The binder, a 92-residue minibinder, covered a largely helical face of a DUF1572 domain-containing protein from Paenibacillus, where a hydrophobic patch lies among charged side chains. All structures and binding effects described here were computed, and none was measured.

Target sequence: MKKFEEIRTRTLLVLNQLSDDEVNWRPNESSNSISNLVVHIRGNVDERISNGILHNNKIRNRQMEFESIKKSKQELIEITNETYVEVIETIENMSKAAWHETQLVRNKERTNLDMLLQCAAHFSEHLGQIMYIGKLIKNEDYITTSIPKKVI

Starting binder: HHHYFDGLENPMFVEFLEFALDVSEEPQQELDEEEFEQALADMYELLSDFFKVVIKQGVVSEEEVKNFFKAFEEGVLEEFGVDLNMEFDLNQ

Predicted starting complex, target first:
């Protein structure tokens, strides 16, 4: 589960470079902010894992995840940590039988294996989007998340 | 349906690859080429870590997962022109 923790850490490295205003900045009216993407990842996990695997009764409004959101940097850090901790713990604590259990997704039965696989792809895609927005904001001051700054 | 799925017997893997390569229900947002290629490489590594867990638990076979990654690399190359040049190794 090392790579799941790396995705979490790299998301936090982007957030830590940014201000409260910058995390809510949208590149244009049809694009998402970093806040949108972090809240969207949380909402996906709420539906697929919290509700679908852990059987919590969370309410999700997917459309609101792409509207104008105002979150502080600290709120996004907390959301990110909670989201990835829940995913990692769920995968690590899955019984063999639980992997084969199903949930309904758009009127189709899908296994928990399928849902966690889709979550993994979802995290990778949105990490790329988050990093790109961070690069758009910081330009040459952007600190890459894969290789720490190095003095040569 | 895409031709690079033809070797996959597990319909969940076909469905996952359609999701991952089409992204039709996810936000549409441009990335530069470097960030996009890095995101694909990160997805490969994340999936590799995930599948190592489920192989060891006996949920899927190593052969199924190797076939999945072959299809993933072929699909990424065909759809995006990106050669990941990565290998799945259960012992890594």
């Amino acid at each position: 589960m090392k790579k799941f923790e790396e995705i979490r850490t790299r998301t936090l490295l982007v957030l830590n470079q940014l201000s409260d205003d910058e995390v809510n900045w949208r590149p244009n009216e049809s694009s998402n902010s970093i806040s949108n993407l972090v809240v969207h990842i949380r909402g996906n996990v709420d539906e697929r894992i919290s509700n679908g695997i852990l059987h919590n009764n969370k309410i999700r409004n997917r459309q609101m995840e792409f509207e104008s959101i105002k979150k502080s940097k600290q709120e996004l850090i907390e959301i990110t940590n909670e989201t990835y901790v829940e995913v990692i713990e769920t995968i690590e604590n899955m019984s063999k039988a639980a992997w084969h259990e199903t949930q309904l997704v758009r009127n189709k039965e899908r296994t928990n294996l399928d849902m966690l696989l889709q979550c993994a792809a979802h995290f990778s895609e949105h990490l790329g989007q988050i990093m790109y927005i961070g690069k758009l904001i910081k330009n040459e001051d952007y600190i890459t998340t894969s290789i720490p700054k190095k003095v040569i | 349906h895409h031709h690079y799925f033809d070797g996959l017997e597990n319909p969940m893997f076909v469905e996952f690859l359609e999701f991952a390569l089409d992204v039709s229900e996810e936000p549409q947002q441009e990335l530069d080429e470097e960030e996009f290629e890095q995101a694909l490489a990160d997805m490969y590594e994340l999936l590799s870590d995930f599948f190592k867990v489920v192989i060891k638990q006996g949920v899927v076979s190593e052969e199924e997962v190797k076939n999945f990654f072959k299809a993933f690399e072929e699909g990424v190359l065909e759809e995006f022109g990106v050669d990941l040049n990565m290998e799945f190794d259960l012992n890594q």

The binder's second helix laid Leu46, Phe50 and Val54 across the patch formed by the target's Phe4, Ile7, Ile91, Trp99, Leu113, Leu116 and Leu117. Its first helix ran alongside, and the loop joining the two reached the target's Tyr132.

## Round 1: Leu31

Leucine 31 to lysine appeared to have no effect on predicted binding. In the binder's loop, the leucine had rested against the target's Gln129 and Tyr132, whereas the lysine found no lasting partner. Those leucine contacts evidently counted for little, and the starting design remained the running best.

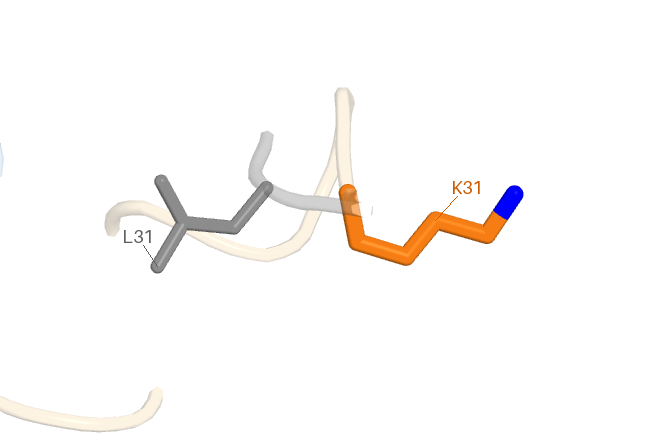
Leucine 31 (gray) to lysine (orange), with the old binder laid onto the new pose and no target residue, elsewhere blue, near enough to draw. Only one of the repeated predictions is pictured each time, with dashes for its possible hydrogen bonds; the discussion ignores those that don't recur across predictions.

## Round 2: Met43

Methionine 43 to arginine was flagged in the prediction as probably tighter than the running best, and was carried forward. The methionine, on the second helix, had touched the target's Ala121 and Ser124, while the arginine held no steady contact. The binder's Phe19, however, now met the target's Gln118 and His122, so the benefit may have been indirect.

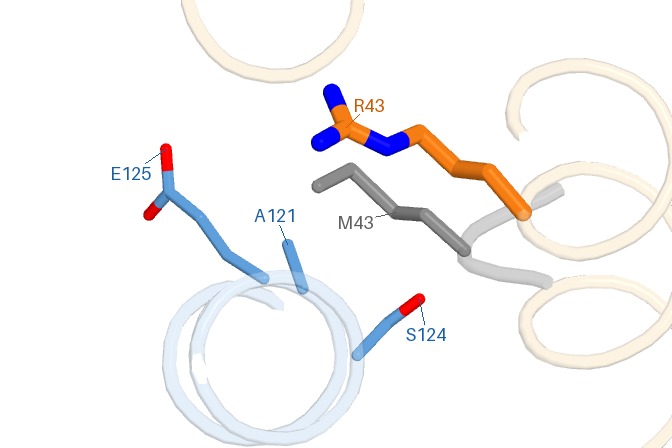
Methionine 43 to arginine, with the target's Ala121, Ser124 and Glu125.

## Round 3: Val53

Per the model, valine 53 to methionine probably lowered affinity for the target. The longer side chain kept this second-helix position against the target's Met1 and Ile91 and also reached Trp99. Meanwhile the first helix lost contacts, including the salt bridge from its Glu15 to the target's Arg110, as though the added bulk had shifted the binder. Valine stayed.

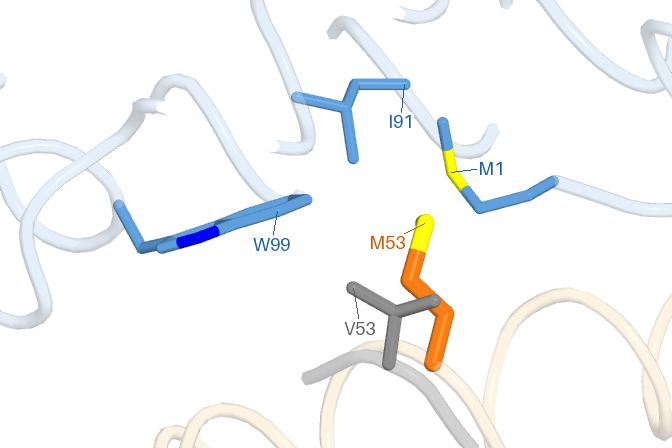
Valine 53 to methionine, with the target's Met1, Ile91 and Trp99.

## Round 4: Asp32

Aspartate 32 to glycine appeared to improve predicted binding greatly, and was kept. By this stage the loop aspartate had no stable contact, and the glycine only grazed the target's Tyr132. Nearby, the binder's Pro27 settled against the target's Phe66, and its Gln29 hydrogen-bonded to the target's Asn32. Glycine allows backbone angles that other residues resist, which may have let the loop seat the first helix better.

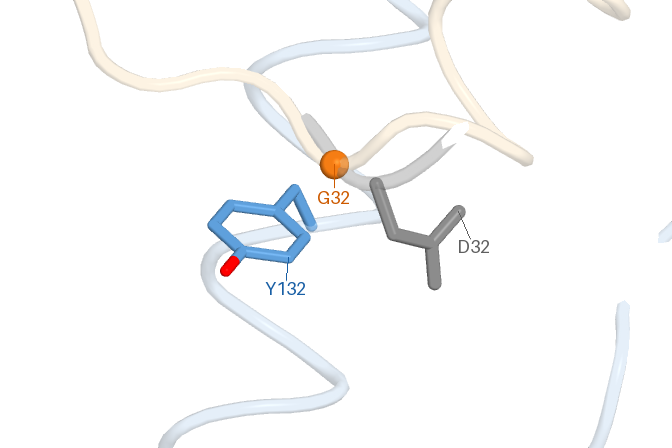
Aspartate 32 to glycine beside the target's Tyr132, with the old binder laid onto the new pose.

## Round 5: Gln38

Glutamine 38 to histidine came up in the prediction as probably looser than the running best, and was dropped. The glutamine, on the second helix, had brushed the target's Arg10 and Pro148, and the histidine engaged nothing consistently. The newly gained contacts with the target's Phe66 and Asn32 also vanished, perhaps costing more than those formed in their place repaid.

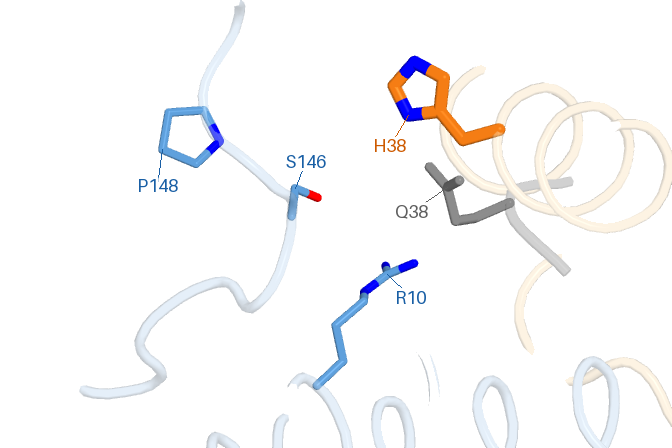
Glutamine 38 to histidine, with the target's Arg10, Ser146 and Pro148.

## Round 6: Phe50

Per the model, phenylalanine 50 to isoleucine probably boosted affinity, giving a new running best. At the heart of the hydrophobic patch, isoleucine retained the target's Phe4, Ile91, Trp99, Leu116 and Leu117, giving up Leu113. Further along the helix, the binder's Gln38 gained a hydrogen bond to the backbone of the target's Ile147. The smaller side chain plausibly let the helix sit more comfortably while still covering the patch.

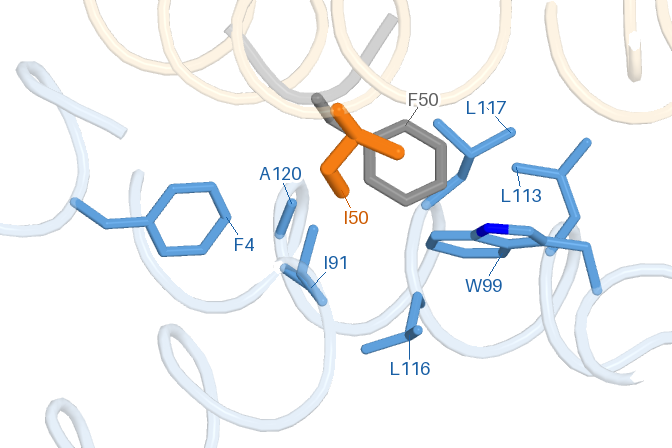
Phenylalanine 50 to isoleucine, among the target's Phe4, Ile91, Trp99, Leu113, Leu116, Leu117 and Ala120.

## Round 7: Gln38

Glutamine 38 to tyrosine appeared to leave predicted binding unchanged. The hydrogen bond to the target's Ile147 gave way to packing against its Met131, Ser146 and Lys149. That looked like an even trade, and glutamine stayed.

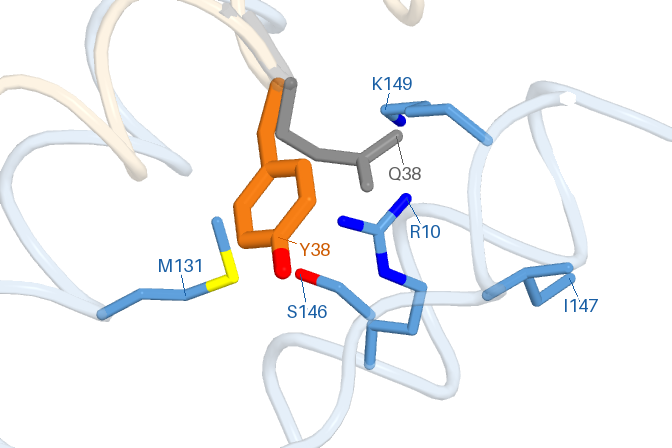
Glutamine 38 to tyrosine, with the target's Arg10, Met131, Ser146, Ile147 and Lys149.

## Round 8: Val76

Valine 76 to leucine was flagged as probably indistinguishable from the running best in computed binding. Neither side chain made lasting contact with the target from this site on the binder's third helix, and the substitution was not kept.

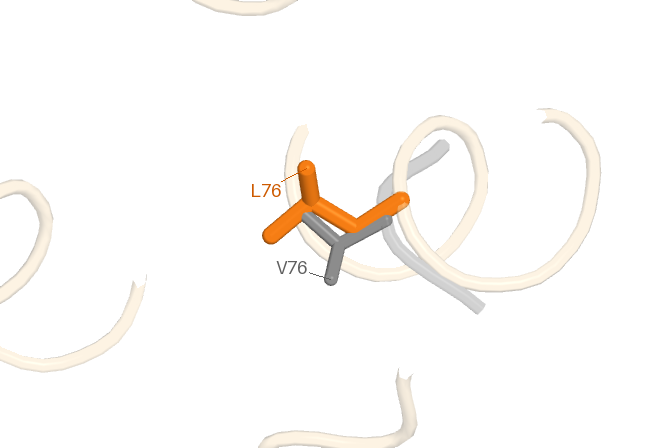
Valine 76 to leucine, with no target residue near enough to draw.

## Round 9: Gln57

Per the model, glutamine 57 to glutamate probably did not alter affinity. At the end of the second helix, the glutamine had hydrogen-bonded to the target's Trp99 and Met94 backbone, whereas glutamate merely skimmed its Lys96 and Trp99. The contacts did not explain why losing those bonds cost so little. Glutamine was retained.

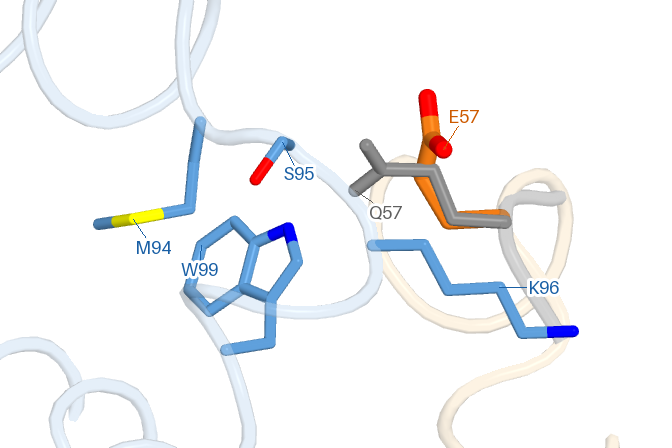
Glutamine 57 to glutamate, with the target's Met94, Ser95, Lys96 and Trp99.

## Round 10: Gln38

Glutamine 38 to glutamate appeared to make no difference to modelled binding, and was set aside. The carboxylate formed a salt bridge with the target's Arg10 and a hydrogen bond with Ser146, replacing the bond to Ile147. Charged groups must shed water to pair, which may have offset the attraction.

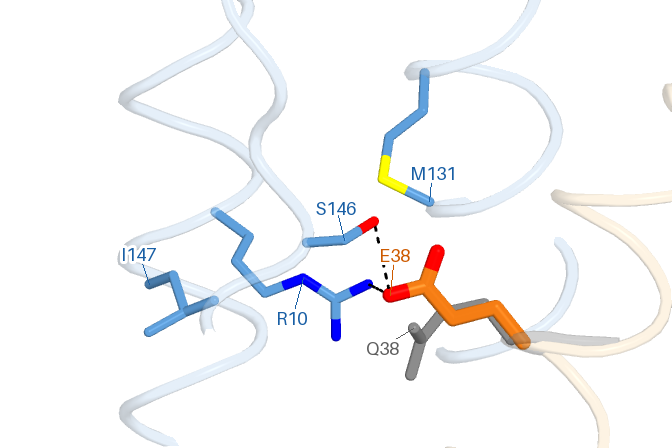
Glutamine 38 to glutamate, with the target's Arg10, Met131, Ser146 and Ile147.

## Round 11: Asp42

Aspartate 42 to tyrosine came out of the prediction as probably level with the running best. On the second helix, the aspartate had formed salt bridges with the target's Lys3 and Arg10, though close to the like charge of Glu6. Tyrosine instead hydrogen-bonded to Arg10 and lay against the target's Ile7, Ser124 and Leu127. Packing and relief of repulsion seemingly balanced the lost bridges, and aspartate stayed.

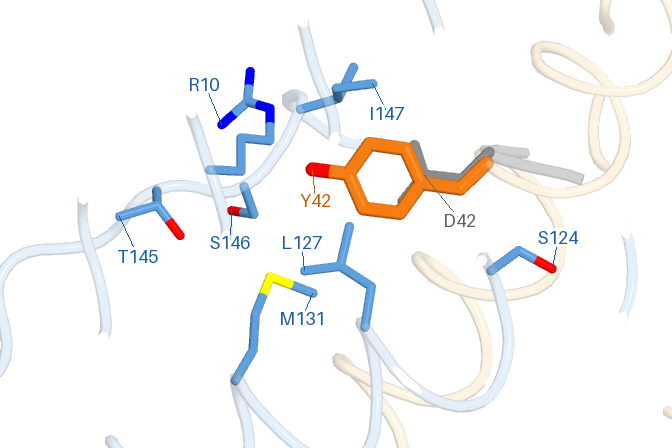
Aspartate 42 to tyrosine, with target residues including Arg10, Ser124 and Leu127.

## Round 12: Pro27

Per the model, proline 27 to methionine probably raised affinity, and it was carried forward. The proline, late in the first helix, had touched the target's His40, Phe66 and His126, while methionine leaned on Glu125. At the helix's other end, the binder's Met12 gained contact with the target's Leu113, Asp114 and Leu117. Proline disrupts helical hydrogen bonding, so replacing it may have let the whole helix resettle.

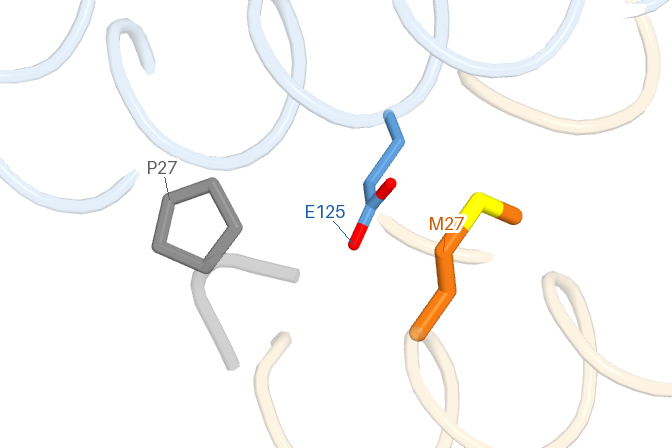
Proline 27 to methionine beside the target's Glu125, with the old binder laid onto the new pose.

## Round 13: Arg43

Arginine 43 to valine appeared not to affect predicted binding, so arginine remained. It had by now come to rest on the target's Ala121, whereas valine made a backbone hydrogen bond to Ser124. The tie suggested that neither arginine's charge nor its length was essential here.

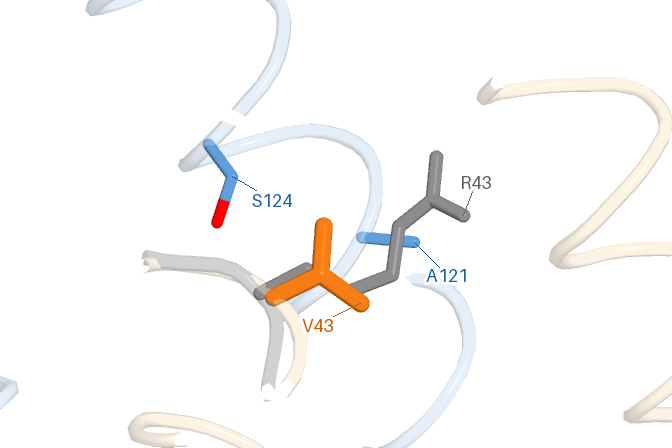
Arginine 43 to valine, with the target's Ala121 and Ser124.

## Round 14: Gln38

Glutamine 38 to glutamate, now tried alongside the binder's Met27, was predicted to be probably indistinguishable from the running best. Simple packing against the target's Ser146 became a hydrogen bond to it and a salt bridge with Arg10. The pairing again brought no evident gain, and glutamine stayed.

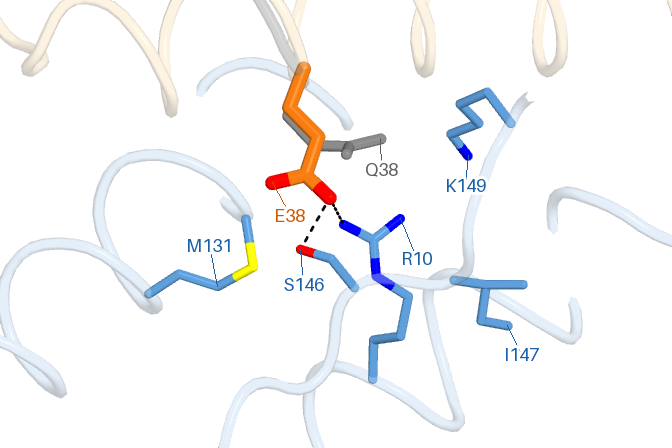
Glutamine 38 to glutamate, with the target's Arg10, Met131, Ser146, Ile147 and Lys149.

## Round 15: Val54

Per the model, valine 54 to phenylalanine probably lowered affinity sharply, and it was rejected. From the second helix, both side chains met the target's Trp99 and Leu113, so the ring found no new partner. The binder's Met12 lost the target's Asp114 and Leu117, and its Phe16 lost the target's Gln118, suggesting that the ring wedged the first helix away.

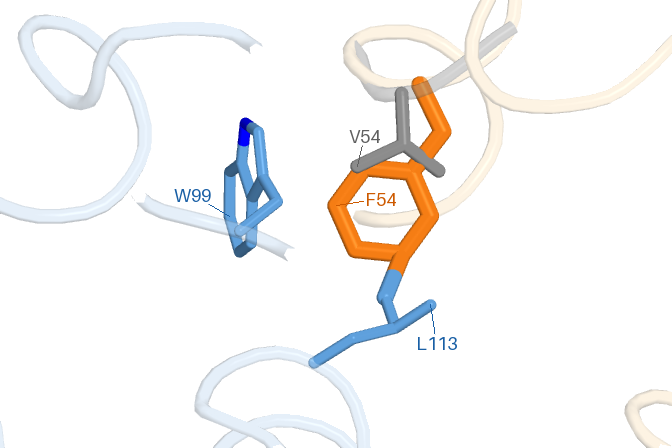
Valine 54 to phenylalanine, with the target's Trp99 and Leu113.

## The overall best

The best design combined Met27, Gly32, Arg43 and Ile50, and was predicted to bind far better than the start.

Final binder: HHHYFDGLENPMFVEFLEFALDVSEEMQQELGEEEFEQALADRYELLSDIFKVVIKQGVVSEEEVKNFFKAFEEGVLEEFGVDLNMEFDLNQ

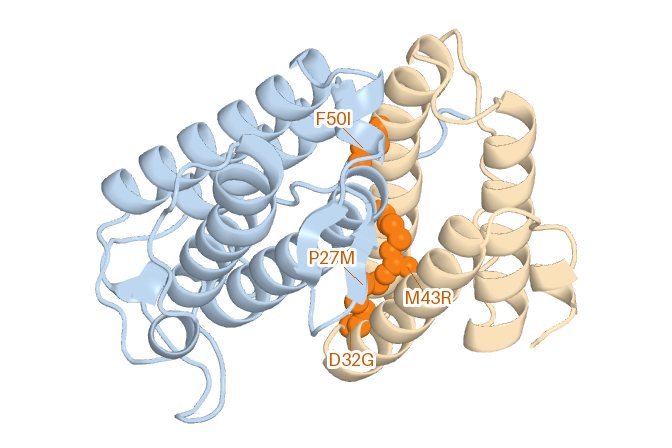
The final complex, with the target pale blue, the binder pale orange and the side chains that differ from the start as orange spheres.

## What this target wants

The predictions favored a second helix that presented aliphatic side chains, the binder's Leu46, Leu47, Ile50, Val53 and Val54, to the patch around the target's Phe4, Trp99 and Leu117, with the binder's Met12, Phe16 and Phe19 alongside. Acidic binder residues lined the rim: Glu15 faced the target's Lys108 and Arg110, Glu34 and Glu35 its Lys135, and Asp42 and Glu45 its Lys3. Around the binder's loop, glycine at 32 and methionine rather than proline at 27 were preferred, probably for their effects on the backbone.

Binder positions 31, 42, 43 and 57 tolerated quite different chemistry, and an extra salt bridge from 38 offered no predicted advantage. The predictions argued against histidine at 38 and against added bulk beside the target's Trp99, whether methionine at 53 or, above all, phenylalanine at 54.